Biochemist: The target is the disulfide-bond oxidoreductase YfcG: MIDVYTAHTPNGVKVPIALEELGVPYRMHRINLGANEQKRPEFLRLNPNGRIPAIVDPEGPGGLPLSVFESGAILWYLAEKFPGLMPGDPVERIRALEYTFFQVGGIGPMFGQAGWFARHTERMPLAIDRYQAEARRLTAVLEARLQAVPWLAGHVYSVADVMNFGWLRAPQYAGVNLEEFPAVQGWVERIAARPAVLRGLQALA

The starting nanobody, numbered sequentially along its chain, is: QVQLQESGGGLVQAGGSLRLSCAASGSTFEIFDTGWYRQAPGKQREFVAISVAGVKDYAGSVKGRFTISRDNAKNTVYLQMNSLEPEDTAVYYCNVESVFGSYWGQGTQVTVSA

Here is the predicted structure of the unmutated complex.
Amino acid sequence: MIDVYTAHTPNGVKVPIALEELGVPYRMHRINLGANEQKRPEFLRLNPNGRIPAIVDPEGPGGLPLSVFESGAILWYLAEKFPGLMPGDPVERIRALEYTFFQVGGIGPMFGQAGWFARHTERMPLAIDRYQAEARRLTAVLEARLQAVPWLAGHVYSVADVMNFGWLRAPQYAGVNLEEFPAVQGWVERIAARPAVLRGLQALA
Amino acid sequence: QVQLQESGGGLVQAGGSLRLSCAASGSTFEIFDTGWYRQAPGKQREFVAISVAGVKDYAGSVKGRFTISRDNAKNTVYLQMNSLEPEDTAVYYCNVESVFGSYWGQGTQVTVSA
């Protein structure tokens, strides 16, 4: 049984959602971020960066226990091990990788920074404007893609969609209005309607 | 910090209606996912209703009778409960989700008499 160490954040919800989509049993370990449990020695053995999510797979490569951190690495590991979230088509598999890294290096950090500066007590207009503009620009990249294909990797729902959904379901945090991005809005709604997504979110509720 | 206050519970006869409210205060951050859960005496807390990105889902036992909604201007989440049955008797908890975490109210008692 896979052990999941996470919290209810845009990144933290990706793992239970992925496991529910794959139909894989898991044990949830909620990490109290307010009490800094992600900084305690027992968690730092799982992730030296001190951040959620992290997993332990007791039956990793060679049948040996494996810990994995970074939501992108976790989801990619799970999608390769269990059928259901990896495109079968080789080109679409590369597109899934592209939009996974797009989330890791773009959507996640830029939405996070946009929200942090927008809510900081000392107003810093240049920083706010810069990060919100980048968040909108990244969303426009997703909009153009989703006008052409139903899912980020192409014709099938994949790890790329789960990776980006966690942040795009909270666009207001980054100053993004999805009324400007109707393909993204429809895509978010389609993902939110999936029974596995609702179960994954409820597991952290 | 976010504080949640449920209201609207009470005693009602079977077949009656109640509207539960859950008001969020003490924060300027946006609430994006909302839900209602309930716990009857001696039972586990169970799912009642959820709204994720505007997409609503309900437990089978309440579908068609209960409706979740929200008023963003008031930071308030609602549960409209119609055609109440004695089996709906429980403490009802609202749940709101934000980027910073999951928040729960203290609960409001709903009692449905035969």
């Amino acid at each position: 049984m896979i052990d999941v160490y996470t919290a209810h954040t845009p990144n933290g919800v990706k793992v239970p959602i992925a496991l529910e989509e794959l139909g894989v049993p898991y044990r949830m370990h909620r990490i109290n971020l307010g009490a800094n449990e992600q900084k305690r020695p027992e968690f730092l053995r799982l992730n030296p960066n001190g951040r959620i999510p992290a997993i332990v797979d007791p039956e990793g490569p060679g049948g040996l226990p494996l810990s994995v951190f970074e939501s992108g690495a976790i989801l990619w590991y799970l999608a390769e091990k269990f059928p259901g979230l990896m495109p079968g088509d080789p080109v679409e598999r590369i597109r899934a990788l592209e939009y996974t890294f797009f989330q890791v290096g773009g959507i996640g950090p830029m939405f996070g920074q946009a929200g942090w500066f927008a809510r900081h007590t000392e107003r810093m207009p240049l920083a706010i404007d810069r990060y919100q503009a980048e968040a909108r620009r990244l969303t426009a990249v997703l909009e153009a893609r989703l006008q052409a294909v139903p899912w980020l990797a192409g014709h099938v729902y994949s790890v790329a969609d789960v990776m980006n959904f966690g942040w795009l379901r909270a666009p207001q945090y980054a100053g993004v209005n999805l009324e400007e991005f109707p393909a993204v809005q429809g895509w978010v709604e389609r993902i939110a309607a999936r029974p596995a997504v609702l179960r994954g979110l409820q597991a952290l509720a | 910090q976010v504080q949640l206050q449920e209201s609207g519970g009470g005693l009602v006869q079977a077949g009656g209606s109640l509207r539960l409210s859950c008001a969020a205060s003490g924060s300027t951050f946006e609430i994006f996912d909302t839900g209602w859960y309930r716990q009857a005496p001696g039972k586990q807390r169970e799912f009642v209703a959820i709204s994720v990105a505007g997409v609503k889902d309900y437990a089978g036992s309440v579908k068609g009778r209960f409706t979740i909604s929200r008023d963003n201007a008031k930071n308030t989440v609602y549960l409209q409960m119609n055609s109440l049955e004695p089996e709906d008797t429980a403490v009802y908890y609202c749940n709101v989700e934000s980027v910073f975490g999951s928040y729960w109210g203290q609960g409001t008692q709903v009692t449905v008499s035969a």

Structural biologist: All structures and binding outcomes here are computed predictions, not measurements.

Biochemist: With the starting design as the reference, does F32M/S102P hold the target more firmly?

Structural biologist: No, less firmly, by prediction. In the reference, CDR1's Phe32 rests on target Arg169 and Ala170, while CDR3's Ser102 only grazes the target. The variant cannot be placed reliably, so neither mutation can be singled out.

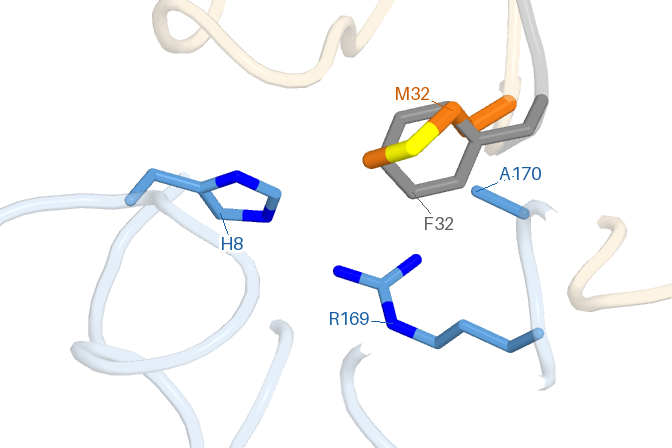
F32M near target His8, Arg169 and Ala170, with the old side chain gray, the new one orange and target residues blue. Dashes in these pictures mark polar contacts in a single prediction; the description keeps to bonds found in a majority of the models.

Biochemist: What verdict would you give E30T/V99Q?

Structural biologist: Very unfavourable; predicted binding drops sharply. Binder Glu30 normally meets target Gln172, and Val99 sits against target Pro10, Trp167 and Tyr173. No dependable pose emerges, but polar glutamine may suit that hydrophobic patch poorly.

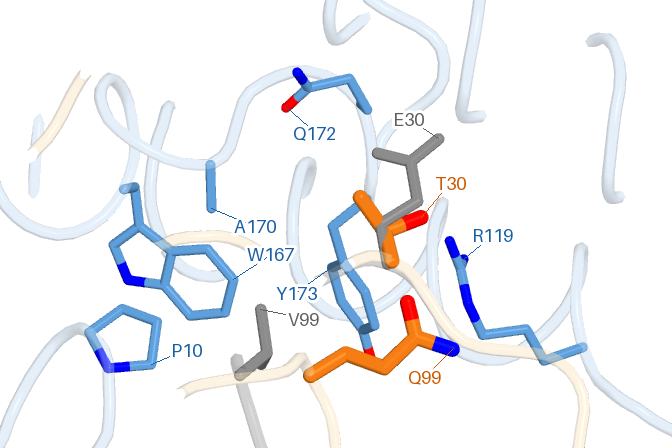
E30T/V99Q laid onto the reference pose, with target Pro10, Trp167, Gln172 and Tyr173.

Biochemist: Is E30K/G101R likely to harm binding?

Structural biologist: Yes, it is predicted to. It adds long, positive side chains where the reference meets target Gln172 and brushes His8. Their new contacts are uncertain, leaving the cause open.

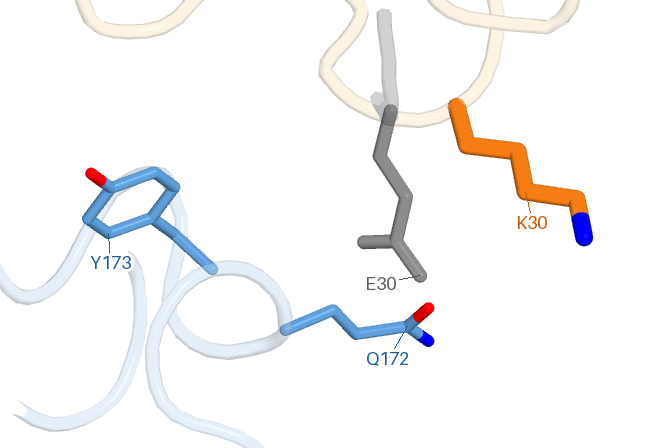
E30K beside target Gln172 and Tyr173.

Biochemist: Can V52M/F100K be regarded as beneficial?

Structural biologist: No, it is modelled as highly detrimental. CDR2's Val52 nestles among target Ala192, Leu198 and Leu201, and CDR3's Phe100 lies against target Arg119 and Tyr173. Methionine might crowd the first site, or lysine repel the arginine, but there is no trustworthy pose to check.

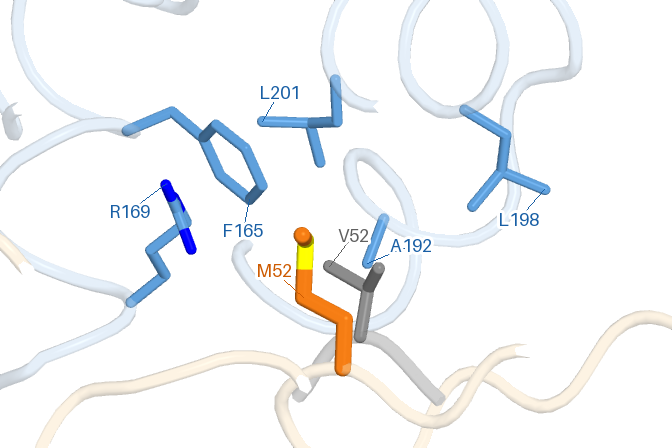
V52M laid onto the reference pose, with target Ala192, Leu198 and Leu201.

Biochemist: If E97F/S98M were built, would it beat the reference?

Structural biologist: Most likely, by a wide predicted margin, and it becomes the reference. In CDR3, Phe97 trades glutamate's hydrogen bond to target His8 for packing against His8, Leu201 and Ala205. That largely nonpolar surface may prefer an uncharged partner. Binder residue 98 only skims the target either way, though this trial doesn't separate the mutations.

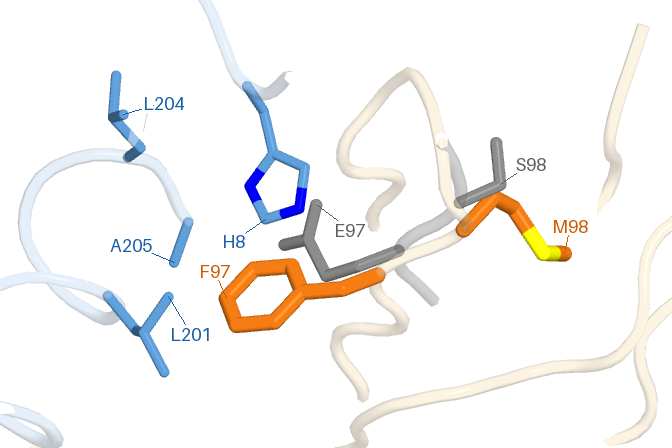
E97F/S98M with target His8, Leu201, Leu204 and Ala205.

Biochemist: Does F32S/F97E leave the target bound more firmly?

Structural biologist: No, far less firmly in the model. Binder Ser32 hydrogen-bonds to target Arg169 instead of resting on Ala170. Binder Glu97 regains its bond to target His8 but gives up Leu201 and Ala205. The hydrogen bonds may not repay the lost packing and the cost of stripping water from a charge.

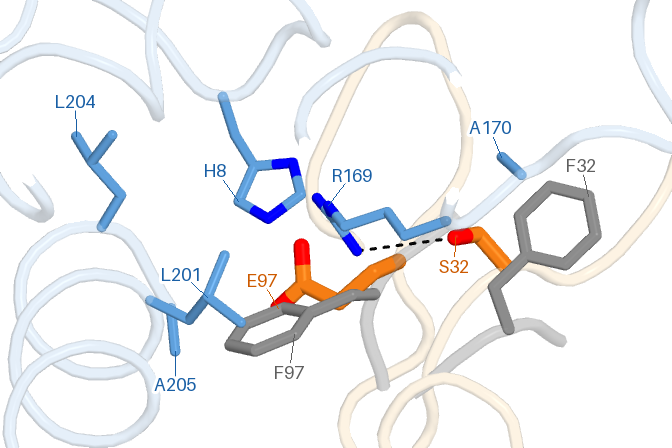
F32S/F97E with target His8, Arg169, Ala170, Leu201 and Ala205.

Biochemist: What is your verdict on F100S?

Structural biologist: Unfavourable; computed binding goes down. The binder's ring covers target Thr9, Pro10 and Tyr173, whereas serine keeps no lasting contact, probably because it is too small to span them.

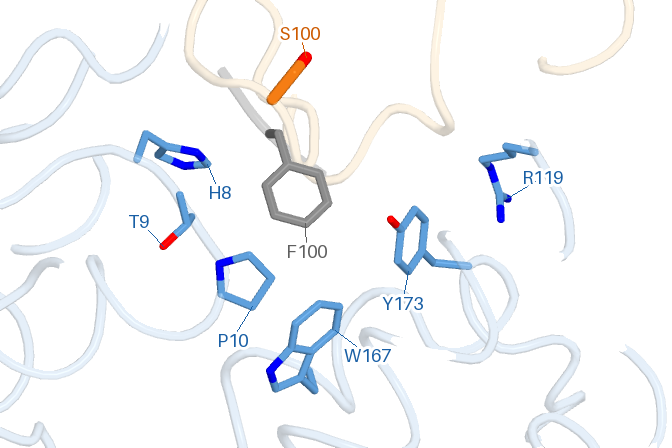
F100S with target Thr9, Pro10 and Tyr173.

Biochemist: Is V55W likely to be harmful?

Structural biologist: Yes, the predicted loss is large. CDR2's Val55 fits against target Glu189, Ala192 and Ala193. Tryptophan exchanges Glu189 for Leu198, and binder Phe47 loses target Gln202. The bulky ring may shift the binder on this helical surface.

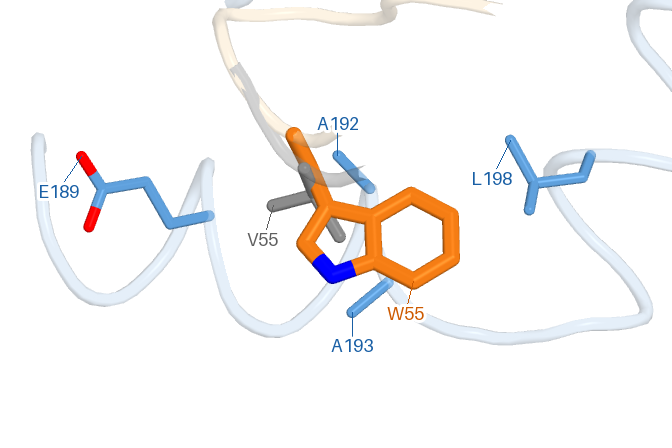
V55W with target Glu189, Ala192, Ala193 and Leu198.

Biochemist: Can M98E be considered beneficial?

Structural biologist: No, it is predicted to be inconsequential, so Met98 stays. Either side chain scarcely reaches target His8, which may explain why charge is tolerated here.

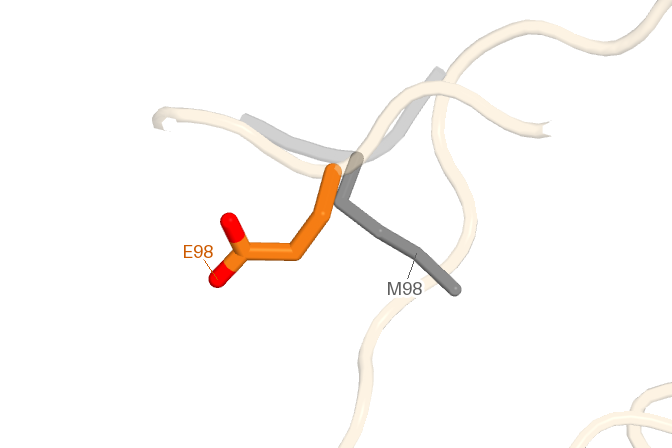
M98E, with no target residue close enough to draw.

Biochemist: Would an F29M/E30P variant beat the reference?

Structural biologist: Probably not; they are modelled as even, and the reference stands. Binder Phe29 leans on target Arg119 and Tyr173, which methionine hardly touches, while binder residue 30 stays marginal near target Gln172. These CDR1 contacts seem dispensable.

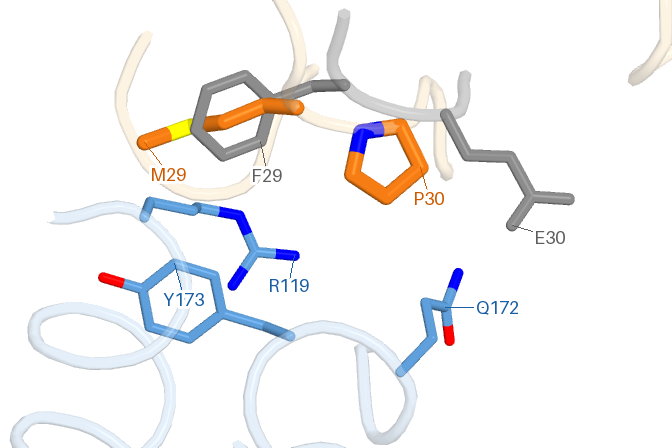
F29M/E30P with target Arg119, Gln172 and Tyr173.

Biochemist: I'm curious whether F97Q gives a firmer hold.

Structural biologist: No, the predicted hold is about as firm, and Phe97 stays. Glutamine keeps target His8 but loses Leu201 and Ala205. Since it resembles glutamate without the charge, avoiding negative charge here may matter more than aromatic packing.

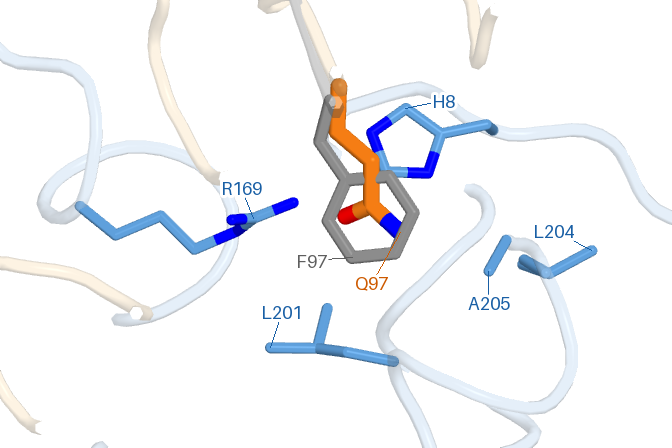
F97Q with target His8, Leu201 and Ala205.

Biochemist: How would you judge D33N?

Structural biologist: Unfavourable; expected binding falls. CDR1's Asp33 forms a salt bridge with target Arg169, which asparagine merely brushes. The two side chains are similar in size, so the charge is probably what counts.

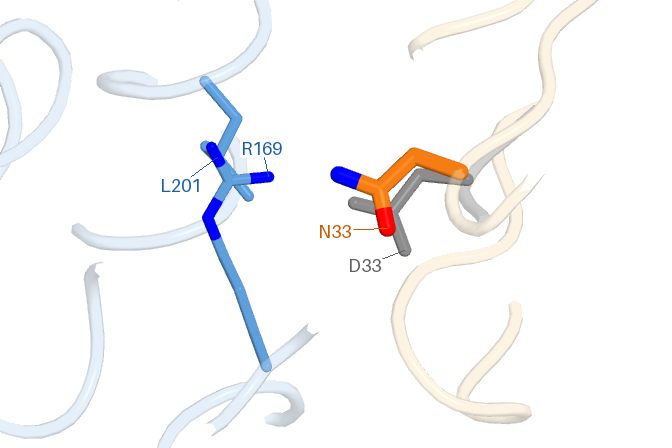
D33N with target Arg169 and Leu201.

Biochemist: Is I50T/N95D likely to hurt binding?

Structural biologist: Yes, severely, by prediction. Binder Ile50 and Asn95 rest against target Gln202 and Ala205, respectively. The variant has no convincing placement, so reduced hydrophobic packing and an unwelcome charge are only possible explanations.

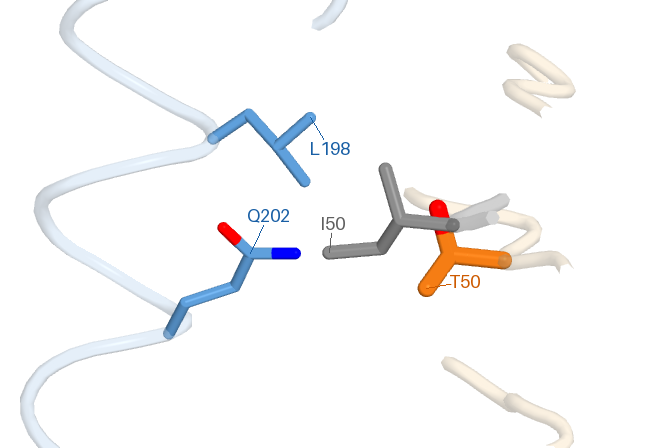
I50T with target Leu198 and Gln202.

Biochemist: Can F32V be regarded as helping engagement?

Structural biologist: Yes, it is predicted to be beneficial, and it joins the reference. Binder Phe32 rests on target Ala170 alone, whereas valine contacts both Arg169 and Ala170. A compact, branched side chain may fit better beside the salt bridge.

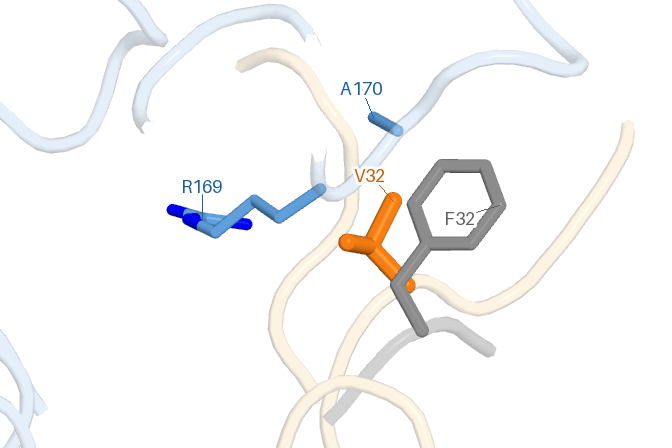
F32V with target Arg169 and Ala170.

Biochemist: If V99F were built, would it outdo the reference?

Structural biologist: Probably not; it falls short in the model. Phenylalanine keeps valine's contacts with target Pro10 and Tyr173 and adds Trp167 and Ala170. The contacts don't explain the loss, though crowding is possible.

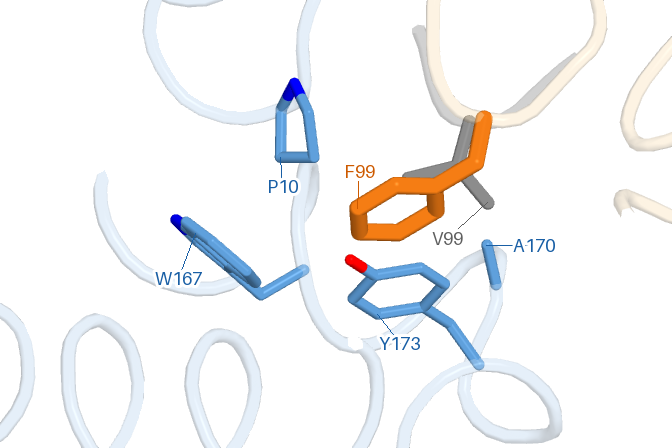
V99F with target Pro10, Trp167, Ala170 and Tyr173.

Biochemist: Which design is best overall?

Structural biologist: The one carrying F32V/E97F/S98M, predicted to bind far better than the start: QVQLQESGGGLVQAGGSLRLSCAASGSTFEIVDTGWYRQAPGKQREFVAISVAGVKDYAGSVKGRFTISRDNAKNTVYLQMNSLEPEDTAVYYCNVFMVFGSYWGQGTQVTVSA

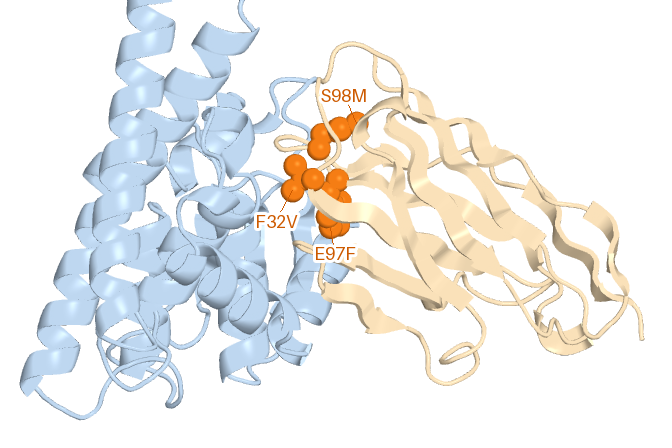
The final complex, with the target pale blue, the binder pale orange and the F32V/E97F/S98M side chains as orange spheres.

Biochemist: What does this target want from a binder?

Structural biologist: The predictions favour closely fitted nonpolar side chains around a salt bridge from binder Asp33 to target Arg169. Compact valines suit binder position 32 beside that bridge, 52 and 55 against the target's helical surface, and 99 against target Pro10 and Tyr173. Binder position 100 prefers phenylalanine to serine, and 97 takes an uncharged residue, phenylalanine or glutamine, against target His8. Binder positions 29, 30 and 98 appear more forgiving.

The predictions disfavour large aromatics at binder positions 55 and 99, neutralising Asp33 and, less certainly, glutamate at 97. Mutations at 50, 52 and 95 lose only in pairs, so they warrant caution without individual blame. Extra contacts or hydrogen bonds alone do not ensure better predicted binding.